Researcher: The target is the pilus assembly protein PilZ from Mesoaciditogaceae: MAYFFEEVDINHIKPGLPLKIEVSSTNEFSGGEFKSTVDDIQGDLLKAGMPSLKGRFVPIPIGMMARISAVDQSSVYVFYASVLSNGEENGMTVTTFKLRSTIRRVQRRRFLRFEFIMNGTLKVAGTDQVYDFMTKDISAGGLRILMKANVDPGQIVLVTLDIDENLKLHDQQSQIVRKNDVESSELSEYGLTFLNMTSSFEDRMTRFVFKLELKSRGGKDD

The starting binder is this nanobody, with both chains numbered sequentially: EVQLVESGGGLVQAGGSLRLSCAASGFFFGFRITTWYRQAPGKEREWVAAIDTKGKTTYADSVKGRFTISRDNSKNTVYLQMNSLKPEDTAVYYCNVLEEIIFDDYVSYWGQGTQVTVSS

The predicted pose of the binder on its target:
Amino acid sequence: MAYFFEEVDINHIKPGLPLKIEVSSTNEFSGGEFKSTVDDIQGDLLKAGMPSLKGRFVPIPIGMMARISAVDQSSVYVFYASVLSNGEENGMTVTTFKLRSTIRRVQRRRFLRFEFIMNGTLKVAGTDQVYDFMTKDISAGGLRILMKANVDPGQIVLVTLDIDENLKLHDQQSQIVRKNDVESSELSEYGLTFLNMTSSFEDRMTRFVFKLELKSRGGKDD
Amino acid sequence: EVQLVESGGGLVQAGGSLRLSCAASGFFFGFRITTWYRQAPGKEREWVAAIDTKGKTTYADSVKGRFTISRDNSKNTVYLQMNSLKPEDTAVYYCNVLEEIIFDDYVSYWGQGTQVTVSS
């Protein structure tokens, strides 16, 4: 395959697969990331155990759209579906979803990601705000970092980071895609993705991350 | 297939208002960050505004207080309300989405753009 996913039909989704179910918040329903398991497939209908969040079963309102990931040993299947019904079958609660998109099968990450610890700086685009950060890991597509800052997902930042002697980022345009608070710390963890990358840049980053992989494997050999 | 289509651009006098729309097929805005960009002739594409999955909005300083990004999940549409328009706002406006495929792997999708022209 020339790209990192392929489209498949719903029959690739087998009973028993774990599900991650993302639902957006509305005025009437607090969205989030729910867990479930595939119960059965009937045409374009997916029957699943009632979704749970933090150990509690939650009936997601009828008509709500969900972004669903099903996981097997070799692949992740990603698709959109809407809640058609919530009910009981043989004493067990079941949510039925109706498929609303094609199904994307992903057998491997587009970019490998490995532990990488380095200090860098970022500037919030269009401002004079600059923050120091430390990386936690790196891929050809982005970084996971720790920093003390008041930055939010969606904001554009310019990243400066000397990754290697021959691989230096200077004001690399990036977007914050995730923010998580760190327990008992004034730091927050951020995910960011690089924007407007050239093929040459991706190639160089990919080769660097493979170098980190080789070092990791050598360090773990007995 | 993911497609994004911008609309609502046009010619407007300085001080006027326009509302841009971005409609999606094959994709649902409520699950990913959506960003408006603009590009004036001979200039680099610049970020304008973003809305995250929780509905939190952020803006470039040059448009803060004048532009408002919003999302209507029921219509699967993102909007940019542009008020107090200036000739400097003249540009092609683009809708952009980062789709997370798996575990922090993102794919960027762009619309074709809609022209906004602000006359003095």

Modeller: All structures and binding effects here are computed predictions, not experimental measurements.

Researcher: Does the binder mutation I33→M, in CDR1, favour binding or disfavour it?

Modeller: Neither, the prediction suggests, so the starting design remains our template, the best so far. Isoleucine lies against target P153, G154 and V177, whereas methionine keeps only P153. Nearby contacts also go, though new ones from binder Y37 may compensate.

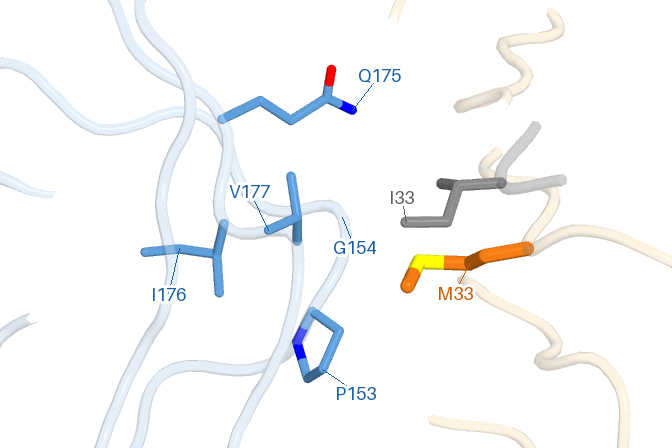
I33→M, with the old side chain gray, the new one orange, and target residues including P153, G154 and V177 blue. The close-ups each come from a single predicted structure, whose polar contacts are dashed; only those that persist from model to model count as bonds in the text.

Researcher: How does F31→M, also in CDR1, stack up against the template?

Modeller: Roughly level in predicted binding, so F31 stays. Methionine loses target V23 but still reaches E22, M65, A66, R67 and Y80. A long hydrophobic side chain can apparently stand in for the ring.

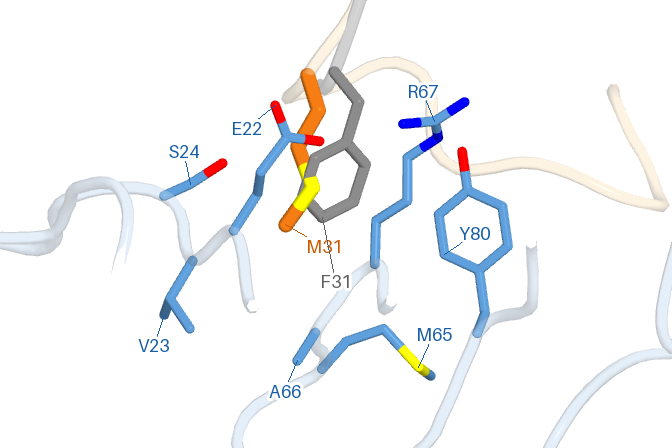
F31→M beside target E22, V23, M65, R67 and Y80.

Researcher: With F31→V and CDR3's Y106→M, does the binder hold on as well?

Modeller: No, it is predicted to hold less well. The short valine keeps only target E22 and V23. Methionine retains target V177 and adds T193, but the backbone hydrogen bond to R110 disappears. The binder also shifts, and neither mutation can be blamed alone.

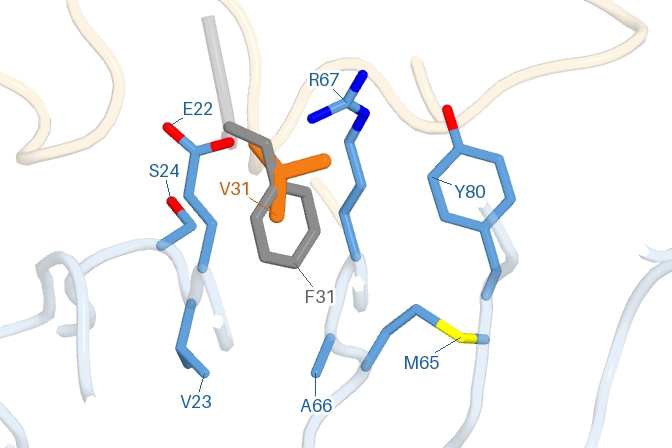
F31→V beside target E22, V23, M65 and Y80.

Researcher: Is the CDR3 mutant F103→Y worse at binding than the template?

Modeller: No, it is modelled as about equivalent, and the template stands. Phenylalanine rests against target R109, while tyrosine only grazes R108 and R113, suggesting that this ring packing is dispensable.

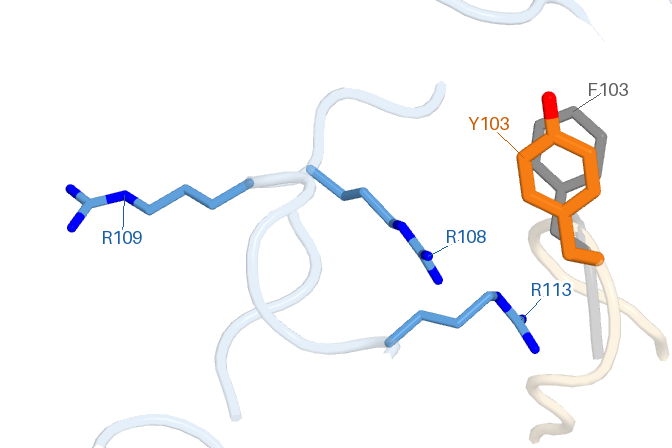
F103→Y near target R108, R109 and R113.

Researcher: Do F28→W in CDR1 and F103→D together favour binding or disfavour it?

Modeller: They favour it in the prediction, and this mutant becomes the template. The larger tryptophan keeps target M65 and Y80 and adds R100. D103 trades ring packing for backbone hydrogen bonds to target R109 and R144, placing negative charge among arginines. Either mutation, or both, could explain the gain.

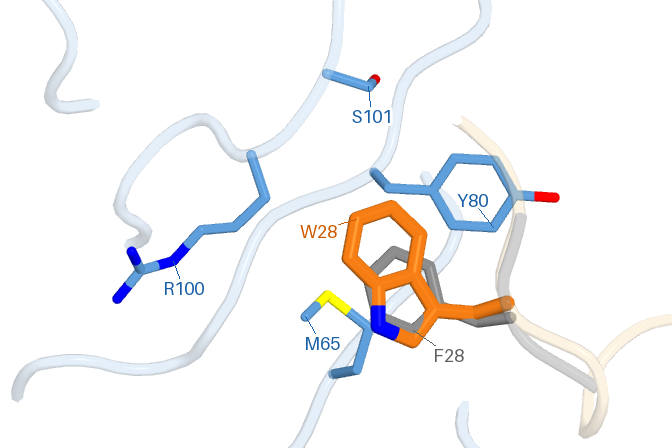
F28→W beside target M65, Y80 and R100.

Researcher: How does L98→G with D104→S, both in CDR3, compare with the template?

Modeller: Far behind it in predicted binding. Serine keeps the backbone hydrogen bond to target R113 but loses the salt bridges to R144 and R178. Glycine removes leucine's light contacts and may loosen the loop, and the binder shifts. Lost charge pairing is a plausible cause, though it is not isolated.

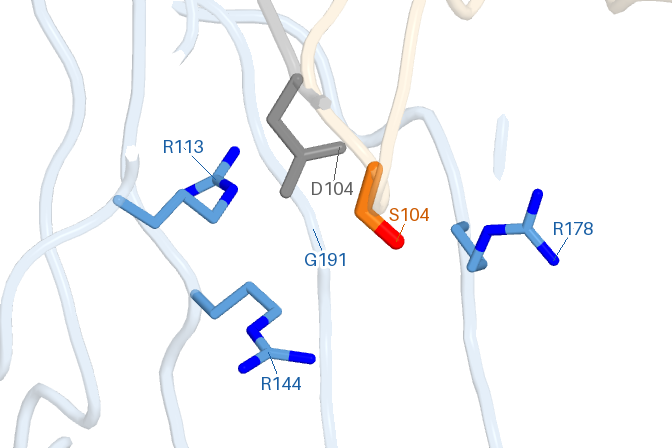
D104→S near target R113, R144 and R178.

Researcher: Does the F31→Y mutant still hold the target as well?

Modeller: No, its predicted hold is weaker. Tyrosine gains target S24 and a hydrogen bond to M65's backbone, but loses E22, A66 and R67. Since methionine is tolerated, this site seems to prefer broad nonpolar packing to an added hydroxyl.

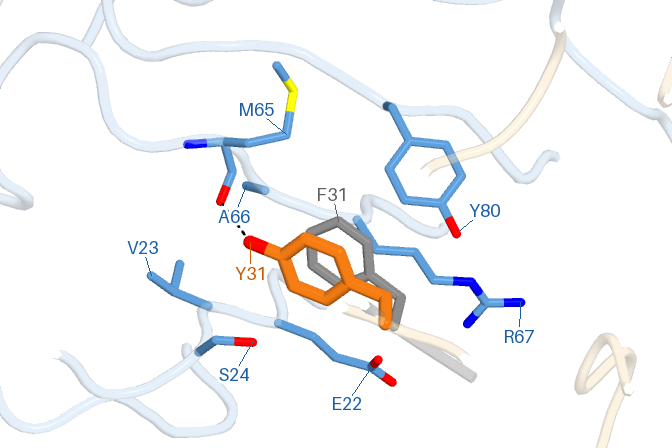
F31→Y beside target S24, M65, A66 and R67.

Researcher: Does I101→R, in CDR3, make binding worse?

Modeller: No, predicted binding is much the same, so I101 stays. Arginine keeps target F5 and V106 and adds F4 and F111, presumably through its long aliphatic stem. Binder I102 and D103 lose contacts, which may cancel the benefit.

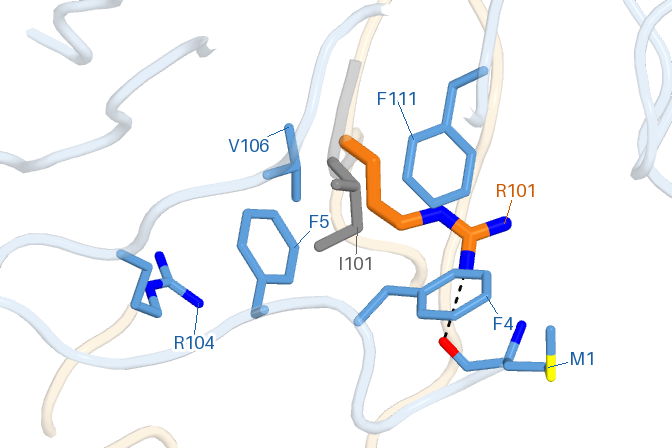
I101→R near target F4, F5, V106 and F111.

Researcher: Does I102→V, next door, help binding or hinder it?

Modeller: It hinders predicted binding. Isoleucine sits against target V106 and R109, while the shorter valine meets F111 instead. Binder D103 also loses its backbone hydrogen bond to target R109, so isoleucine may help seat the loop.

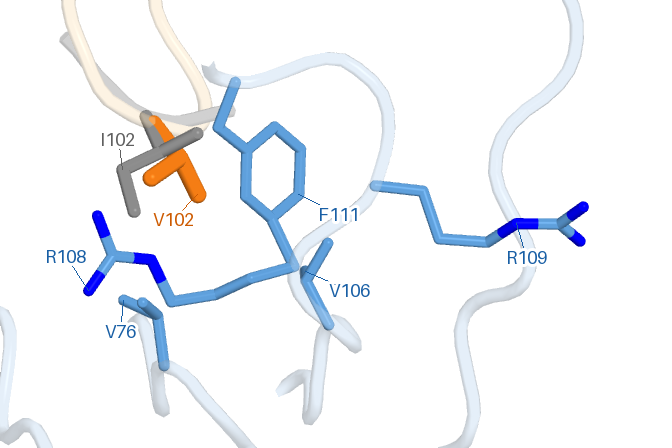
I102→V near target V106, R109 and F111.

Researcher: Where does V107→I, in CDR3, stand against the template?

Modeller: Ahead in predicted binding, so it is carried forward. Both side chains merely brush target R110, and the contacts do not explain the improvement.

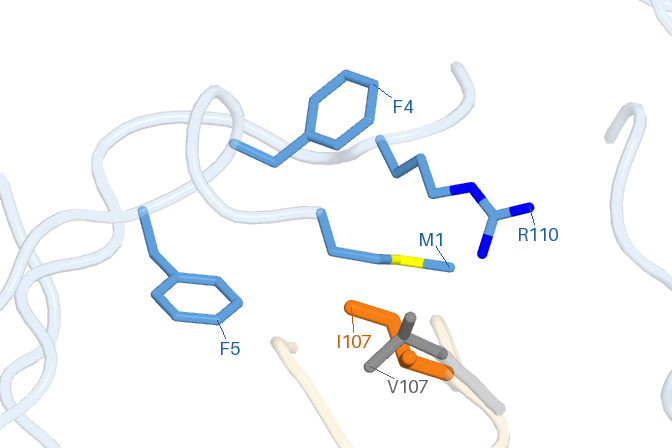
V107→I near target F4, F5 and R110.

Researcher: With D105→N in the same loop, is the hold as good as before?

Modeller: No, it is predicted to be far weaker. Aspartate lies against target R109 and R110 and hydrogen-bonds to the backbones of R110 and F111. Asparagine keeps the F111 bond and adds one to target S139, but leaves both arginines. With size nearly unchanged, the negative charge probably matters.

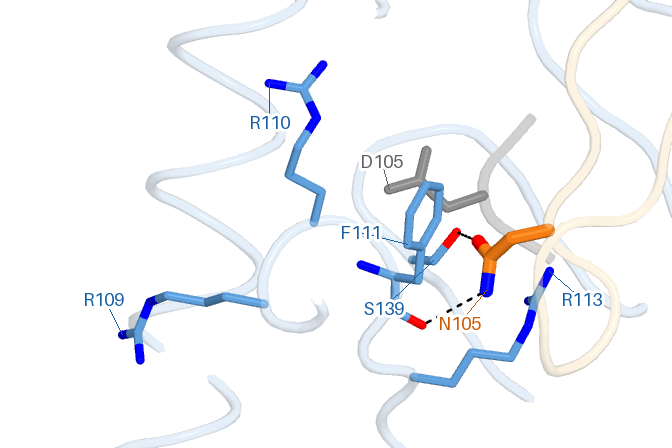
D105→N near target R109, R110, F111 and S139.

Researcher: Is the mutant with I33→Y and D103→L a worse binder than the template?

Modeller: Yes, far worse in the prediction. The bulky tyrosine keeps target P153 but loses G154 and V177. Leucine gives up the salt bridges to target R109 and R144 and finds no lasting contact. Separate patches suffer together, so the blame cannot be divided.

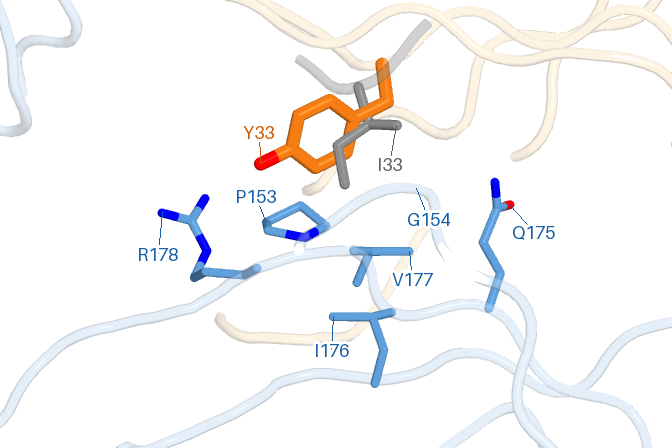
I33→Y beside target P153, G154 and V177.

Researcher: Does T58→V, in CDR2, favour binding or disfavour it?

Modeller: It favours predicted binding and joins the template. Valine keeps target Q155 and adds G154, so replacing a hydroxyl with a methyl may improve the fit. Farther away, binder D105 gains a salt bridge to target R110, which could also contribute.

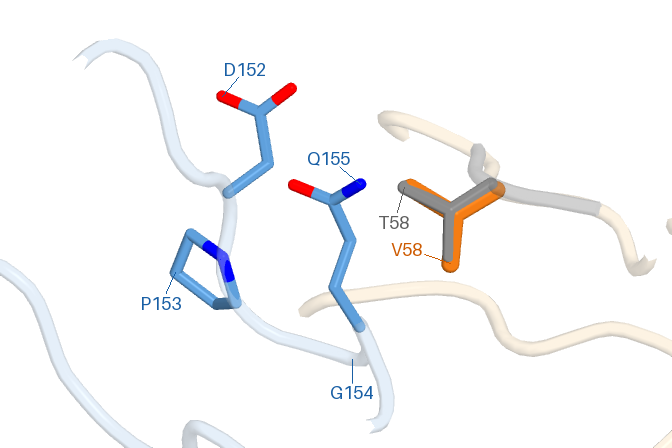
T58→V beside target G154 and Q155.

Researcher: How does W28→F with Y106→N measure up to the template?

Modeller: Far behind in computed binding. Returning to phenylalanine loses target R100. Asparagine keeps the backbone hydrogen bond to target R110, but exchanges tyrosine's packing against V177 for a hydrogen bond to T193. Both mutations reduce aromatic surface, and either could be costly.

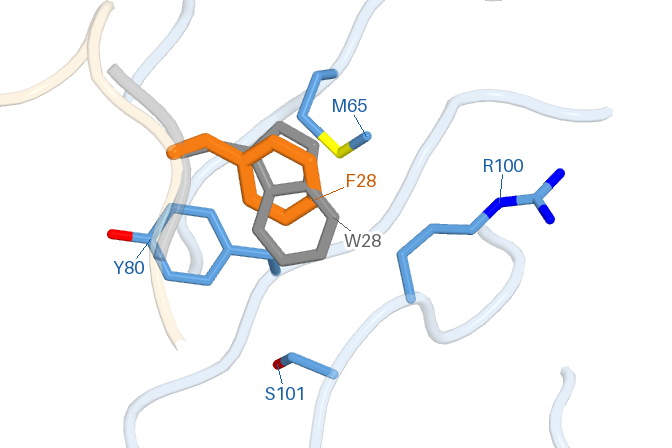
W28→F beside target M65, Y80 and R100.

Researcher: Does the binder hold on as well with F27→Y in CDR1 and D104→N?

Modeller: No, it is expected to hold far less well. Tyrosine only skims target Y80, where phenylalanine rests against it. Asparagine hydrogen-bonds to target R178 but cannot form the salt bridges to R144 and R178. This again points to binder D104's charge, though again with another mutation present.

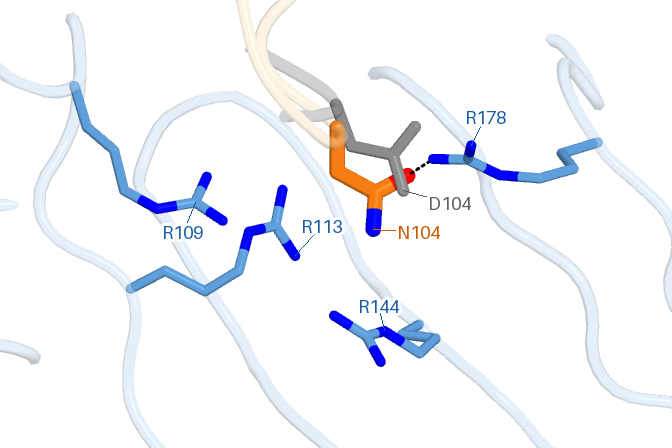
D104→N near target R113, R144 and R178.

Researcher: Is I102→Y worse for binding than the template?

Modeller: Yes, it is predicted to be much worse. Tyrosine keeps target V76 but swaps V106 and R109 for R108 and F111. Binder D103 loses its bonds to target R109, and binder D105 its hydrogen bond to the backbone of target R110. With valine also unfavourable, the site seems to need isoleucine's size and shape.

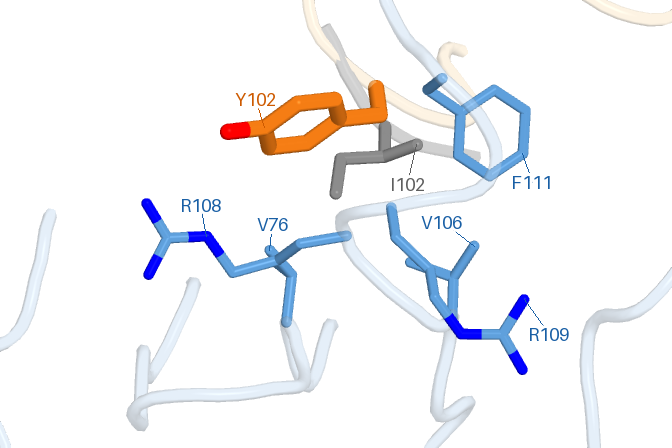
I102→Y near target V76, V106, R108, R109 and F111.

Researcher: Which design is best overall?

Modeller: The one carrying F28→W, T58→V, F103→D and V107→I, predicted to bind far better than the start, with a confidently modelled interface: EVQLVESGGGLVQAGGSLRLSCAASGFWFGFRITTWYRQAPGKEREWVAAIDTKGKTVYADSVKGRFTISRDNSKNTVYLQMNSLKPEDTAVYYCNVLEEIIDDDYISYWGQGTQVTVSS

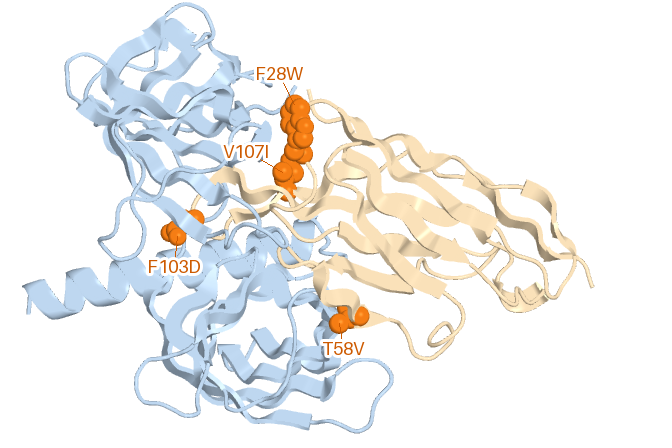
The whole final complex, with the target pale blue, the binder pale orange and side chains that differ from the start as orange spheres.

Researcher: What does this target want from a binder?

Modeller: The predictions favour an acidic CDR3, with binder D103, D104 and D105 facing target R109, R110, R144 and R178, and binder E99 pairing with target R67 and R104. The evidence for charge is most direct at binder position 105.

They also favour well-fitted hydrophobic side chains: binder I102 against target V76, V106 and R109, binder F31 or methionine against target M65 and Y80, and binder V58 against target G154 and Q155. In the binder, I107 helps for unclear reasons, while support for W28 and Y106 comes only from paired mutations. Methionine at 33 and arginine at 101 are tolerated.

The changes to avoid, on these predictions, are neutralising the binder's CDR3 aspartates, shrinking or enlarging I102, and adding a hydroxyl to F31.